# Mutating a minibinder against a Campylobacter sputorum GGDEF domain

The binder covered a largely hydrophobic surface of a GGDEF domain-containing protein from Campylobacter sputorum, formed by strands, flanking helices and their connecting loops. Nothing was tested at the bench: all structures and effects on binding were computed predictions.

Target sequence: MRGGGVLSIIILDADNFKCVNDEFGHNVGDNVLIALSNVLKENIRTDDIICRIGGDEFLIICPYTNKSGALKLAKHLLKAINSIKIILGKRNSKKIYWQGSASLGVASSEDNAKSFQDLIKIADIKMYKAKNSGRNCVR

Starting binder, 84 residues: SMAKILKMILEGLFNAFSPEGDEKAKKIYEKYKKKYEKVLEEAEDLSEEEVEKKLDKILFDFLKEIAKNGVSKLKIEFYIKNVQ

Predicted complex (target, then binder):
């Protein structure tokens, strides 16, 4: 049967996004966020829900998805993100690009979560671990 | 604030959720929509923490009930400005 009320979430953070804004400006940073948002929308399932919850943070809500399924989805999303290449600007007549990279954390109601806020907390800790373990990964 | 995030997620879900032709989905939608509306009516008399707790419970239970019954057909994108 279909998970019996199991749901999962993914929190992701675009790697090195602050550097993009700081060096190339807010408008260029917005292009990165638009590209990221589009890739996420194209690669989630019909029942999945995307929310932008911060400047460069996204929340994906995965109803009817256990932890294993959410981890597989998160890895799929990361692979799709890695295909993003966005022109940031030019330096000495040479184009500079943002190569898609993100840190993702997964949480499931199976992780003894008693509330939606518990899911967010667990996923956020995992995303932070991904950032600290070298970025461009899923935890 | 977390209350604002929870409110925006719930609003998005209720606006995008299309239960037409599915009586179980319609009942689930109506049940949680009513609970949400009651919290909004009560909000002035509640602390922000109480509102957060009530909205969290509604969202968590709604998503689990959708998942249990396999009845969600939603893709939702939210833009949340400067809530943090």
């Amino acid at each position: 049967m279909r998970g019996g009320g199991v749901l999962s979430i993914i929190i992701l953070d675009a790697d090195n996004f602050k550097c993009v804004n700081d060096e190339f400006g807010h408008n260029v940073g917005d292009n990165v966020l638009i590209a990221l948002s589009n890739v996420l929308k194209e690669n989630i399932r019909t029942d999945d829900i995307i929310c932008r919850i911060g400047g460069d943070e996204f929340l994906i809500i995965c109803p009817y998805t256990n932890k294993s399924g959410a981890l597989k989805l998160a890895k799929h999303l990361l692979k799709a993100i890695n295909s993003i290449k966005i022109i940031l600007g030019k330096r000495n007549s040479k184009k500079i690009y943002w190569q898609g990279s993100a840190s993702l954390g997964v949480a499931s109601s199976e992780d003894n979560a008693k509330s939606f806020q518990d899911l967010i907390k667990i996923a956020d800790i995992k995303m932070y671990k991904a950032k600290n373990s070298g970025r461009n990964c899923v935890r | 604030s977390m209350a604002k995030i929870l409110k925006m997620i719930l609003e998005g879900l209720f606006n995008a959720f299309s239960p037409e032709g599915d009586e179980k989905a319609k009942k689930i939608y109506e049940k949680y929509k009513k609970k949400y509306e009651k919290v909004l009516e009560e909000a002035e008399d509640l602390s922000e923490e109480e509102v957060e707790k009530k909205l969290d419970k509604i969202l968590f239970d709604f998503l689990k009930e959708i998942a249990k019954n396999g009845v969600s057909k939603l893709k939702i994108e939210f833009y949340i400005k400067n809530v943090q």

The binder's third helix ran from target Phe116 to target Tyr64, and its tail lay along the target strand spanning Ile49 to Arg52. Each candidate was made from, and compared with, the baseline, the best design so far. Residues below belong to the binder unless labelled as target.

## 1. p.Lys64Gly, p.Leu74Ile, p.Ile80Tyr

On a quick pass, these mutations seemed to hurt predicted binding. Gly64 lost the lysine's packing against target Gly5 and Leu7, and may have loosened the helix. Tyr80 leaned on target Arg52 but gave up the backbone hydrogen bond to it and the contact with target Ile53. Although Ile74 reached target Ile49, the baseline stayed.

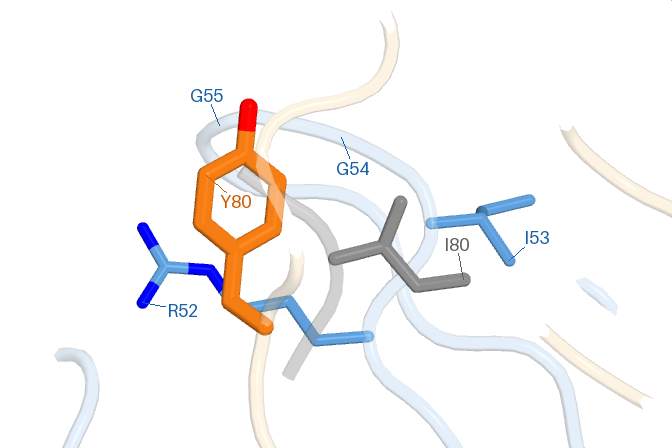
p.Ile80Tyr, with the old side chain gray, the new one orange, and target Arg52 to Gly55 blue. The close-ups each come from a single predicted structure, whose polar contacts are dashed; the text follows the consensus of the predictions, so the two can differ.

## 2. p.Ala67Ile, p.Ser72Phe, p.Leu74Ile

This trio was expected to weaken the complex greatly. Ala67 had rested against target Gly5, Pro63 and Tyr64, while Ser72 and Leu74 grazed target Asp47. The candidate could not be placed reliably, leaving no contacts to explain the drop, and it was discarded.

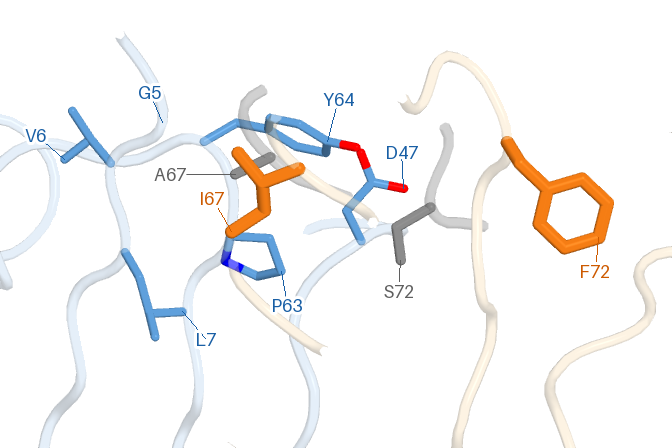
p.Ala67Ile and p.Ser72Phe near target Gly5, Leu7, Asp47, Pro63 and Tyr64.

## 3. p.Asp56Ile, p.Lys64Gln

With both mutations made, the binder was predicted to bind far worse, and its position became uncertain. Asp56 had hydrogen-bonded to the backbone of target Phe116 and Gln117 at the start of a helix, where exposed amides suit a carboxylate. Isoleucine cannot accept such bonds, a plausible cause, although Lys64 changed too.

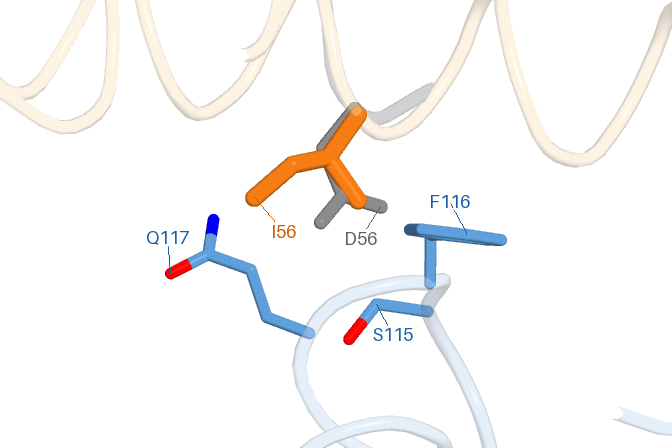
p.Asp56Ile laid onto the earlier pose, beside target Ser115, Phe116 and Gln117.

## 4. p.Leu63Ile, p.Leu74Ile, p.Glu77Leu

These mutations appeared to hurt modelled binding. Ile63 kept target Ile61 but exchanged target Phe116 for target Leu7, while position 74 remained peripheral. Leu77 lost the glutamate's hydrogen bond to target Ser37 and salt bridge with target Lys41. Ile9 and Ala67 also shed contacts, suggesting that the helices sat less snugly.

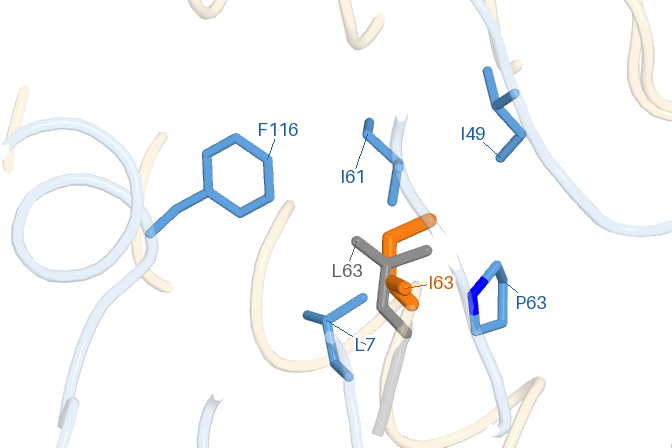
p.Leu63Ile among target Leu7, Ile49, Ile61, Pro63 and Phe116.

## 5. p.Leu6Phe, p.Gly70Asn, p.Glu77Lys

This set was expected to strengthen the complex and became the baseline. Phe6 packed against target Phe116 and Gln117, which the smaller leucine had only brushed. Lys77 traded the salt bridge for hydrogen bonds to the backbone of target Lys41 and Ile44, whose carbonyls suit an ammonium group. Asn70 scarcely reached target Tyr64, so the other two mutations seemed likelier contributors, though neither was isolated.

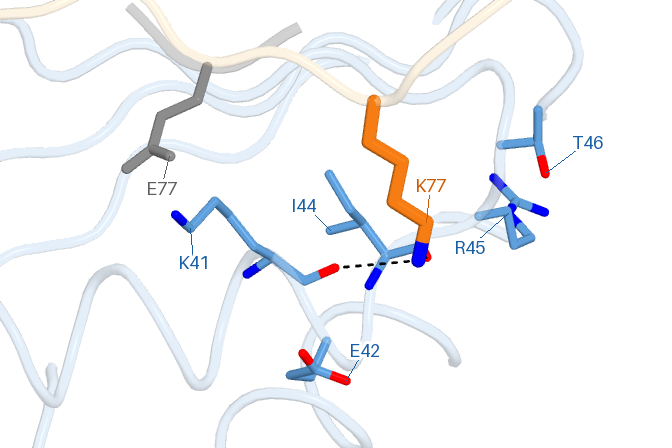
p.Glu77Lys near target Lys41, Ile44, Arg45 and Thr46, with the old binder laid onto the new pose.

## 6. p.Phe78Gly, p.Lys81Ile

With this pair, the binder was predicted to bind better, and both mutations were kept. Phe78 had packed against target Ile49 and bonded to the backbone of target Ile50; glycine did neither. Where Lys81 had made little contact, Ile81 covered target Ile49 and Cys51 and formed backbone hydrogen bonds with target Ile50 and Arg52. Isoleucine favors strands, and flexible glycine perhaps let the tail realign.

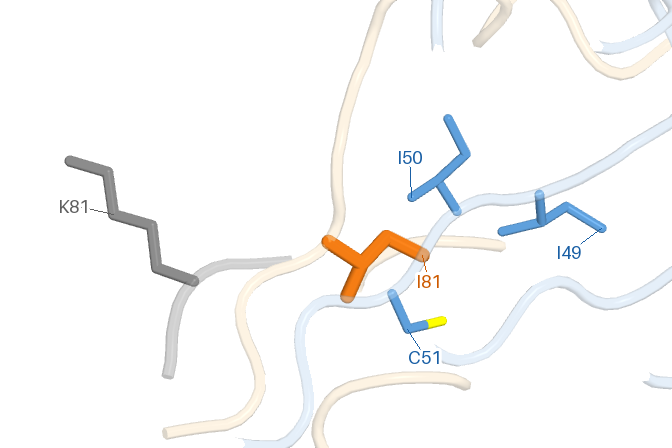
p.Lys81Ile beside target Ile49, Ile50 and Cys51, with the old binder laid onto the new pose.

## 7. p.Asn70Trp, p.Ile80Ala

A quick look suggested that these mutations hurt predicted binding. Trp70 stayed at the fringe, as asparagine had. Ile80 had packed against target Ser37, Lys41 and Ile50, a patch that alanine hardly reached. That lost packing was the likelier cost.

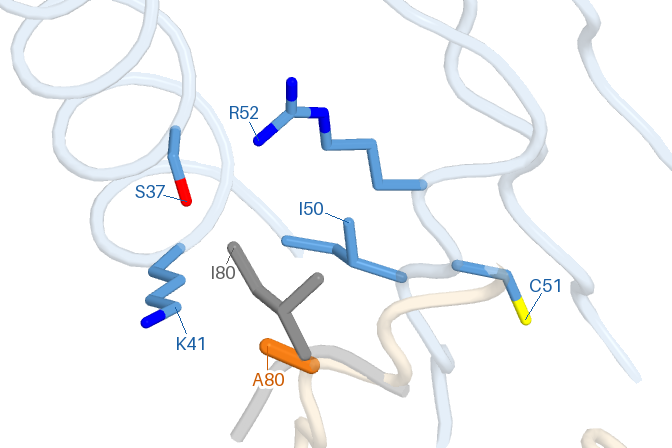
p.Ile80Ala facing target Ser37, Lys41 and Ile50.

## 8. p.Leu59Phe, p.Ile80Met, p.Ile81Thr

The three mutations were expected to weaken the complex sharply. Phe59 added target Ile61 and Met80 added target Phe58, each retaining its earlier partners. However, the smaller, polar Thr81 kept only the backbone bond to target Arg52. Poorer strand pairing, along with contacts lost by Leu63, Ser72 and Leu74, may have outweighed the additions.

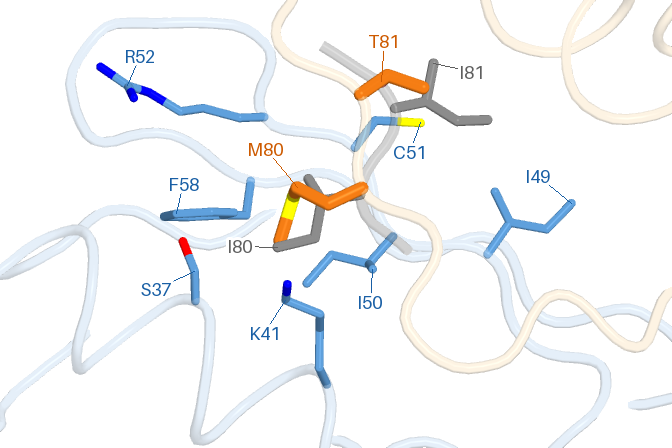
p.Ile80Met and p.Ile81Thr with target Ser37, Lys41, Ile49 to Arg52, and Phe58.

## 9. p.Leu59Phe, p.Leu74Glu, p.Lys77Arg

Carrying these mutations, the binder was predicted to bind far worse. Glu74 left target Ile49 and brought a negative charge near target Asp47, possibly causing repulsion. Arg77 only skimmed target Thr46, where lysine had packed, and Ile81 also lost target Ile49. Phe59 again reached target Ile61, but its presence in two large declines made it suspect too.

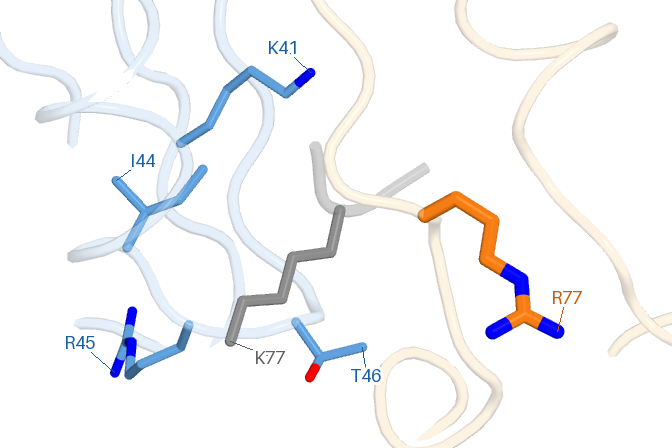
p.Lys77Arg near target Lys41, Ile44, Arg45 and Thr46.

## 10. p.Asp56Ala, p.Lys64Gln

This pair seemed to hurt computed binding. Gln64 retained the lysine's contact with target Leu7 and added hydrogen bonds to the backbone of target Gly5 and Leu7. Ala56 touched target Gln117 but could not cap the target helix as aspartate had, which probably cost more than glutamine supplied.

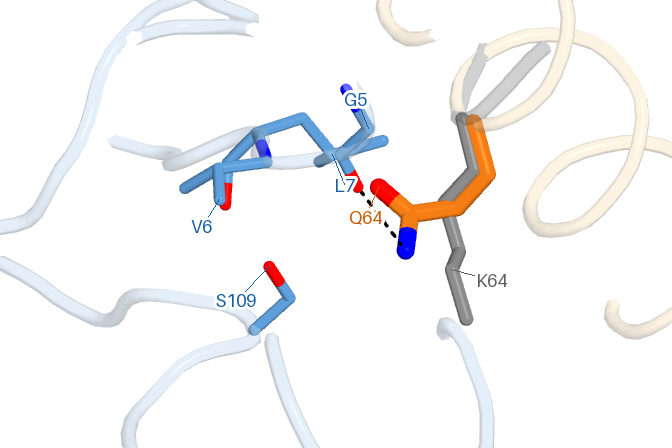
p.Lys64Gln beside target Gly5, Val6, Leu7 and Ser109.

## 11. p.Lys64Met, p.Ala67Ile, p.Ser72Phe

These mutations were expected to strengthen the complex and were carried forward. Met64 held target Leu7 without the lysine's charge, and Ile67 extended the alanine's contacts to target Leu7 and Pro63. Phe72 replaced a hydrogen bond to target Asp47 with packing across target Asp47, Ile49, Pro63 and Tyr64, and its backbone bonded to that tyrosine. Greater hydrophobic burial plausibly helped. Ile67 and Phe72 had fared badly in candidate 2, so their value apparently depended on the surrounding sequence.

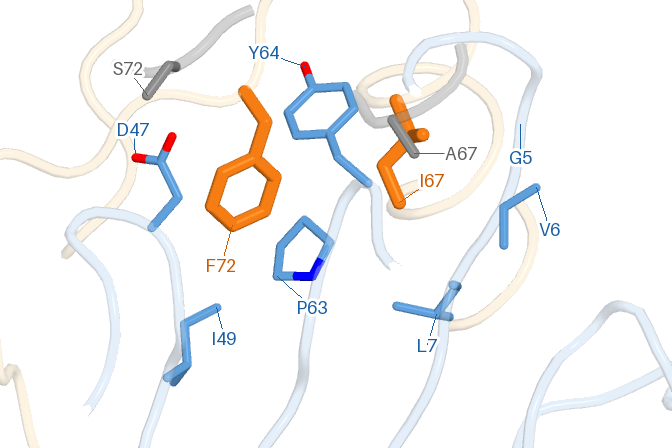
p.Ala67Ile and p.Ser72Phe with target Leu7, Asp47, Ile49, Pro63 and Tyr64.

## 12. p.Lys53Glu, p.Lys68Glu

With both charges reversed, the binder was predicted to bind about equally well, and the baseline stood. Before and after, position 53 had no lasting target contact and position 68 merely brushed the loop around target Gly5. Both probably lay too far out for charge to matter much.

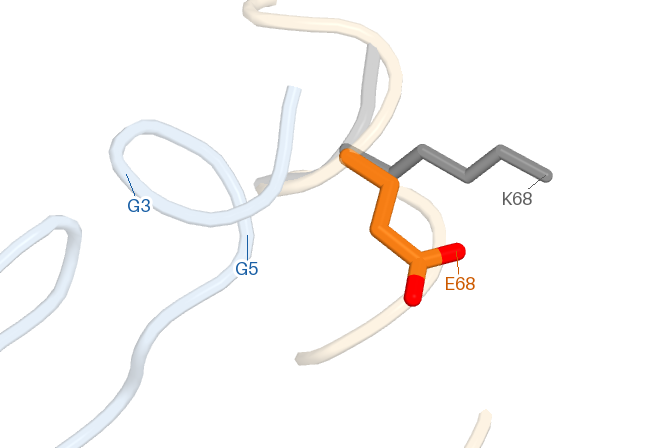
p.Lys68Glu near target Gly3 and Gly5.

## 13. p.Ile9Thr, p.Phe60Tyr, p.Ile67Pro

On a quick pass, this set seemed to hurt predicted binding. Tyr60 preserved the phenylalanine's contacts and added a hydrogen bond to the backbone of target Ala113. However, Thr9 nearly let go of target Cys51, and Pro67 lost the isoleucine's broad packing. Proline may also have distorted the helix, since nearby Val71 and Phe72 lost contacts.

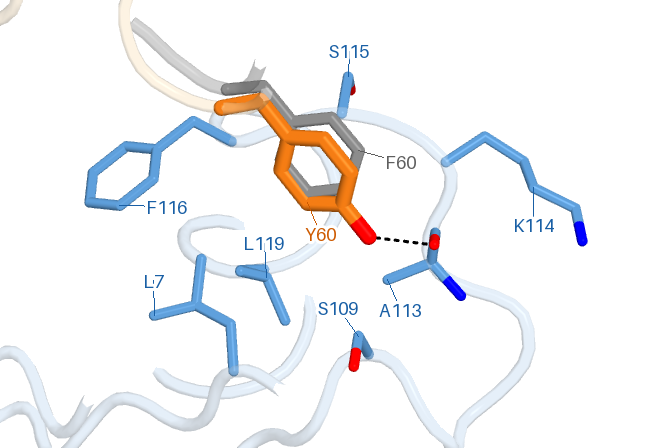
p.Phe60Tyr among target Leu7, Ala113, Phe116 and Leu119.

## 14. p.Leu13Tyr, p.Asp56Pro, p.Phe60Asn

This combination was expected to weaken the complex severely, and no dependable binding arrangement emerged. It altered three anchors together: Leu13 on target Ile49, the Asp56 helix cap, and Phe60 against target Lys114, Ser115, Phe116 and Leu119. Any of the three could have contributed.

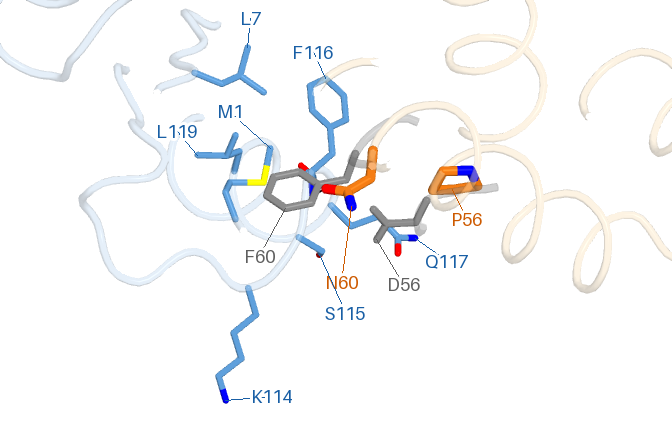
p.Phe60Asn and p.Asp56Pro with target Leu7, Lys114 to Gln117, and Leu119.

## 15. p.Phe6Tyr, p.Phe72Ser, p.Leu74Val

With these mutations made, the binder was predicted to bind worse. Tyr6 kept target Phe116 but lost target Gln117 and Ile120. Ser72 and Val74 made no persistent target contact, suggesting that they were too short to cover target Asp47 and Ile49 as their predecessors had.

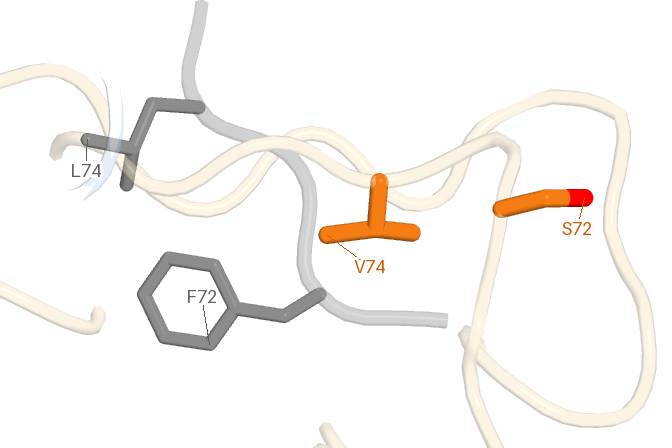
p.Phe72Ser and p.Leu74Val, with the old binder laid onto the new pose and no target residue close enough to draw.

## 16. p.Leu13Ile, p.Leu59Lys

This pair appeared to hurt modelled binding badly, leaving no trustworthy placement. Leu13 had contacted target Ile49, and Leu59 target Phe116. Burying a lysine charge in that hydrophobic region was a plausible penalty, but could not be separated from the altered branching at position 13.

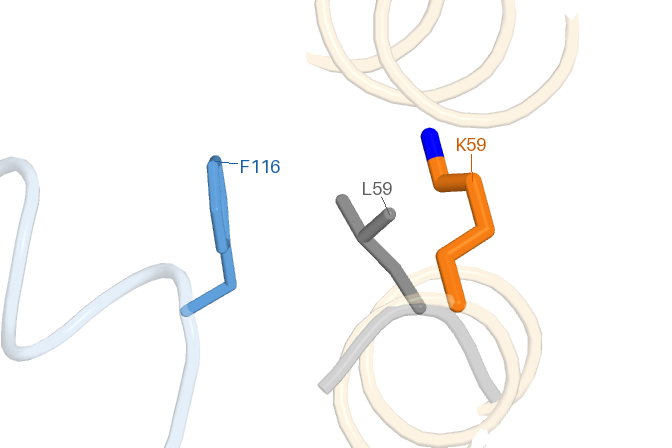
p.Leu59Lys laid onto the earlier pose, beside target Phe116.

## What this target wants from a binder

Candidate 11 was the best overall, with a confidently modelled interface and far better predicted binding than the start. It carried p.Leu6Phe, p.Lys64Met, p.Ala67Ile, p.Gly70Asn, p.Ser72Phe, p.Glu77Lys, p.Phe78Gly and p.Lys81Ile.

Final sequence: SMAKIFKMILEGLFNAFSPEGDEKAKKIYEKYKKKYEKVLEEAEDLSEEEVEKKLDKILFDFLMEIIKNNVFKLKIKGYIINVQ

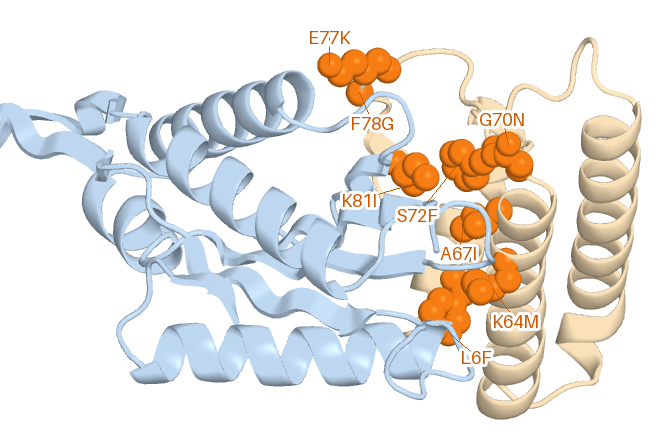
The final complex, with the target pale blue, the binder pale orange, and side chains that differ from the start as orange spheres.

Because mutations came in groups, preferences at single positions remained inferences. The predictions favored hydrophobic Phe6, Leu59, Phe60 and Leu63 around target Phe116, with Asp56 capping that target helix. They also favored nonpolar Met64, Ile67, Phe72 and Leu74 across target Leu7, Ile49, Pro63 and Tyr64, and strand-forming isoleucines at 80 and 81 along the target's strand edge.

The predictions disfavored sets that removed the Asp56 carboxylate, put proline or glycine in the third helix, placed charge at 59 or 74, or shrank the side chains at 72, 74, 80 or 81. Reversing the peripheral charges at 53 and 68 made little predicted difference.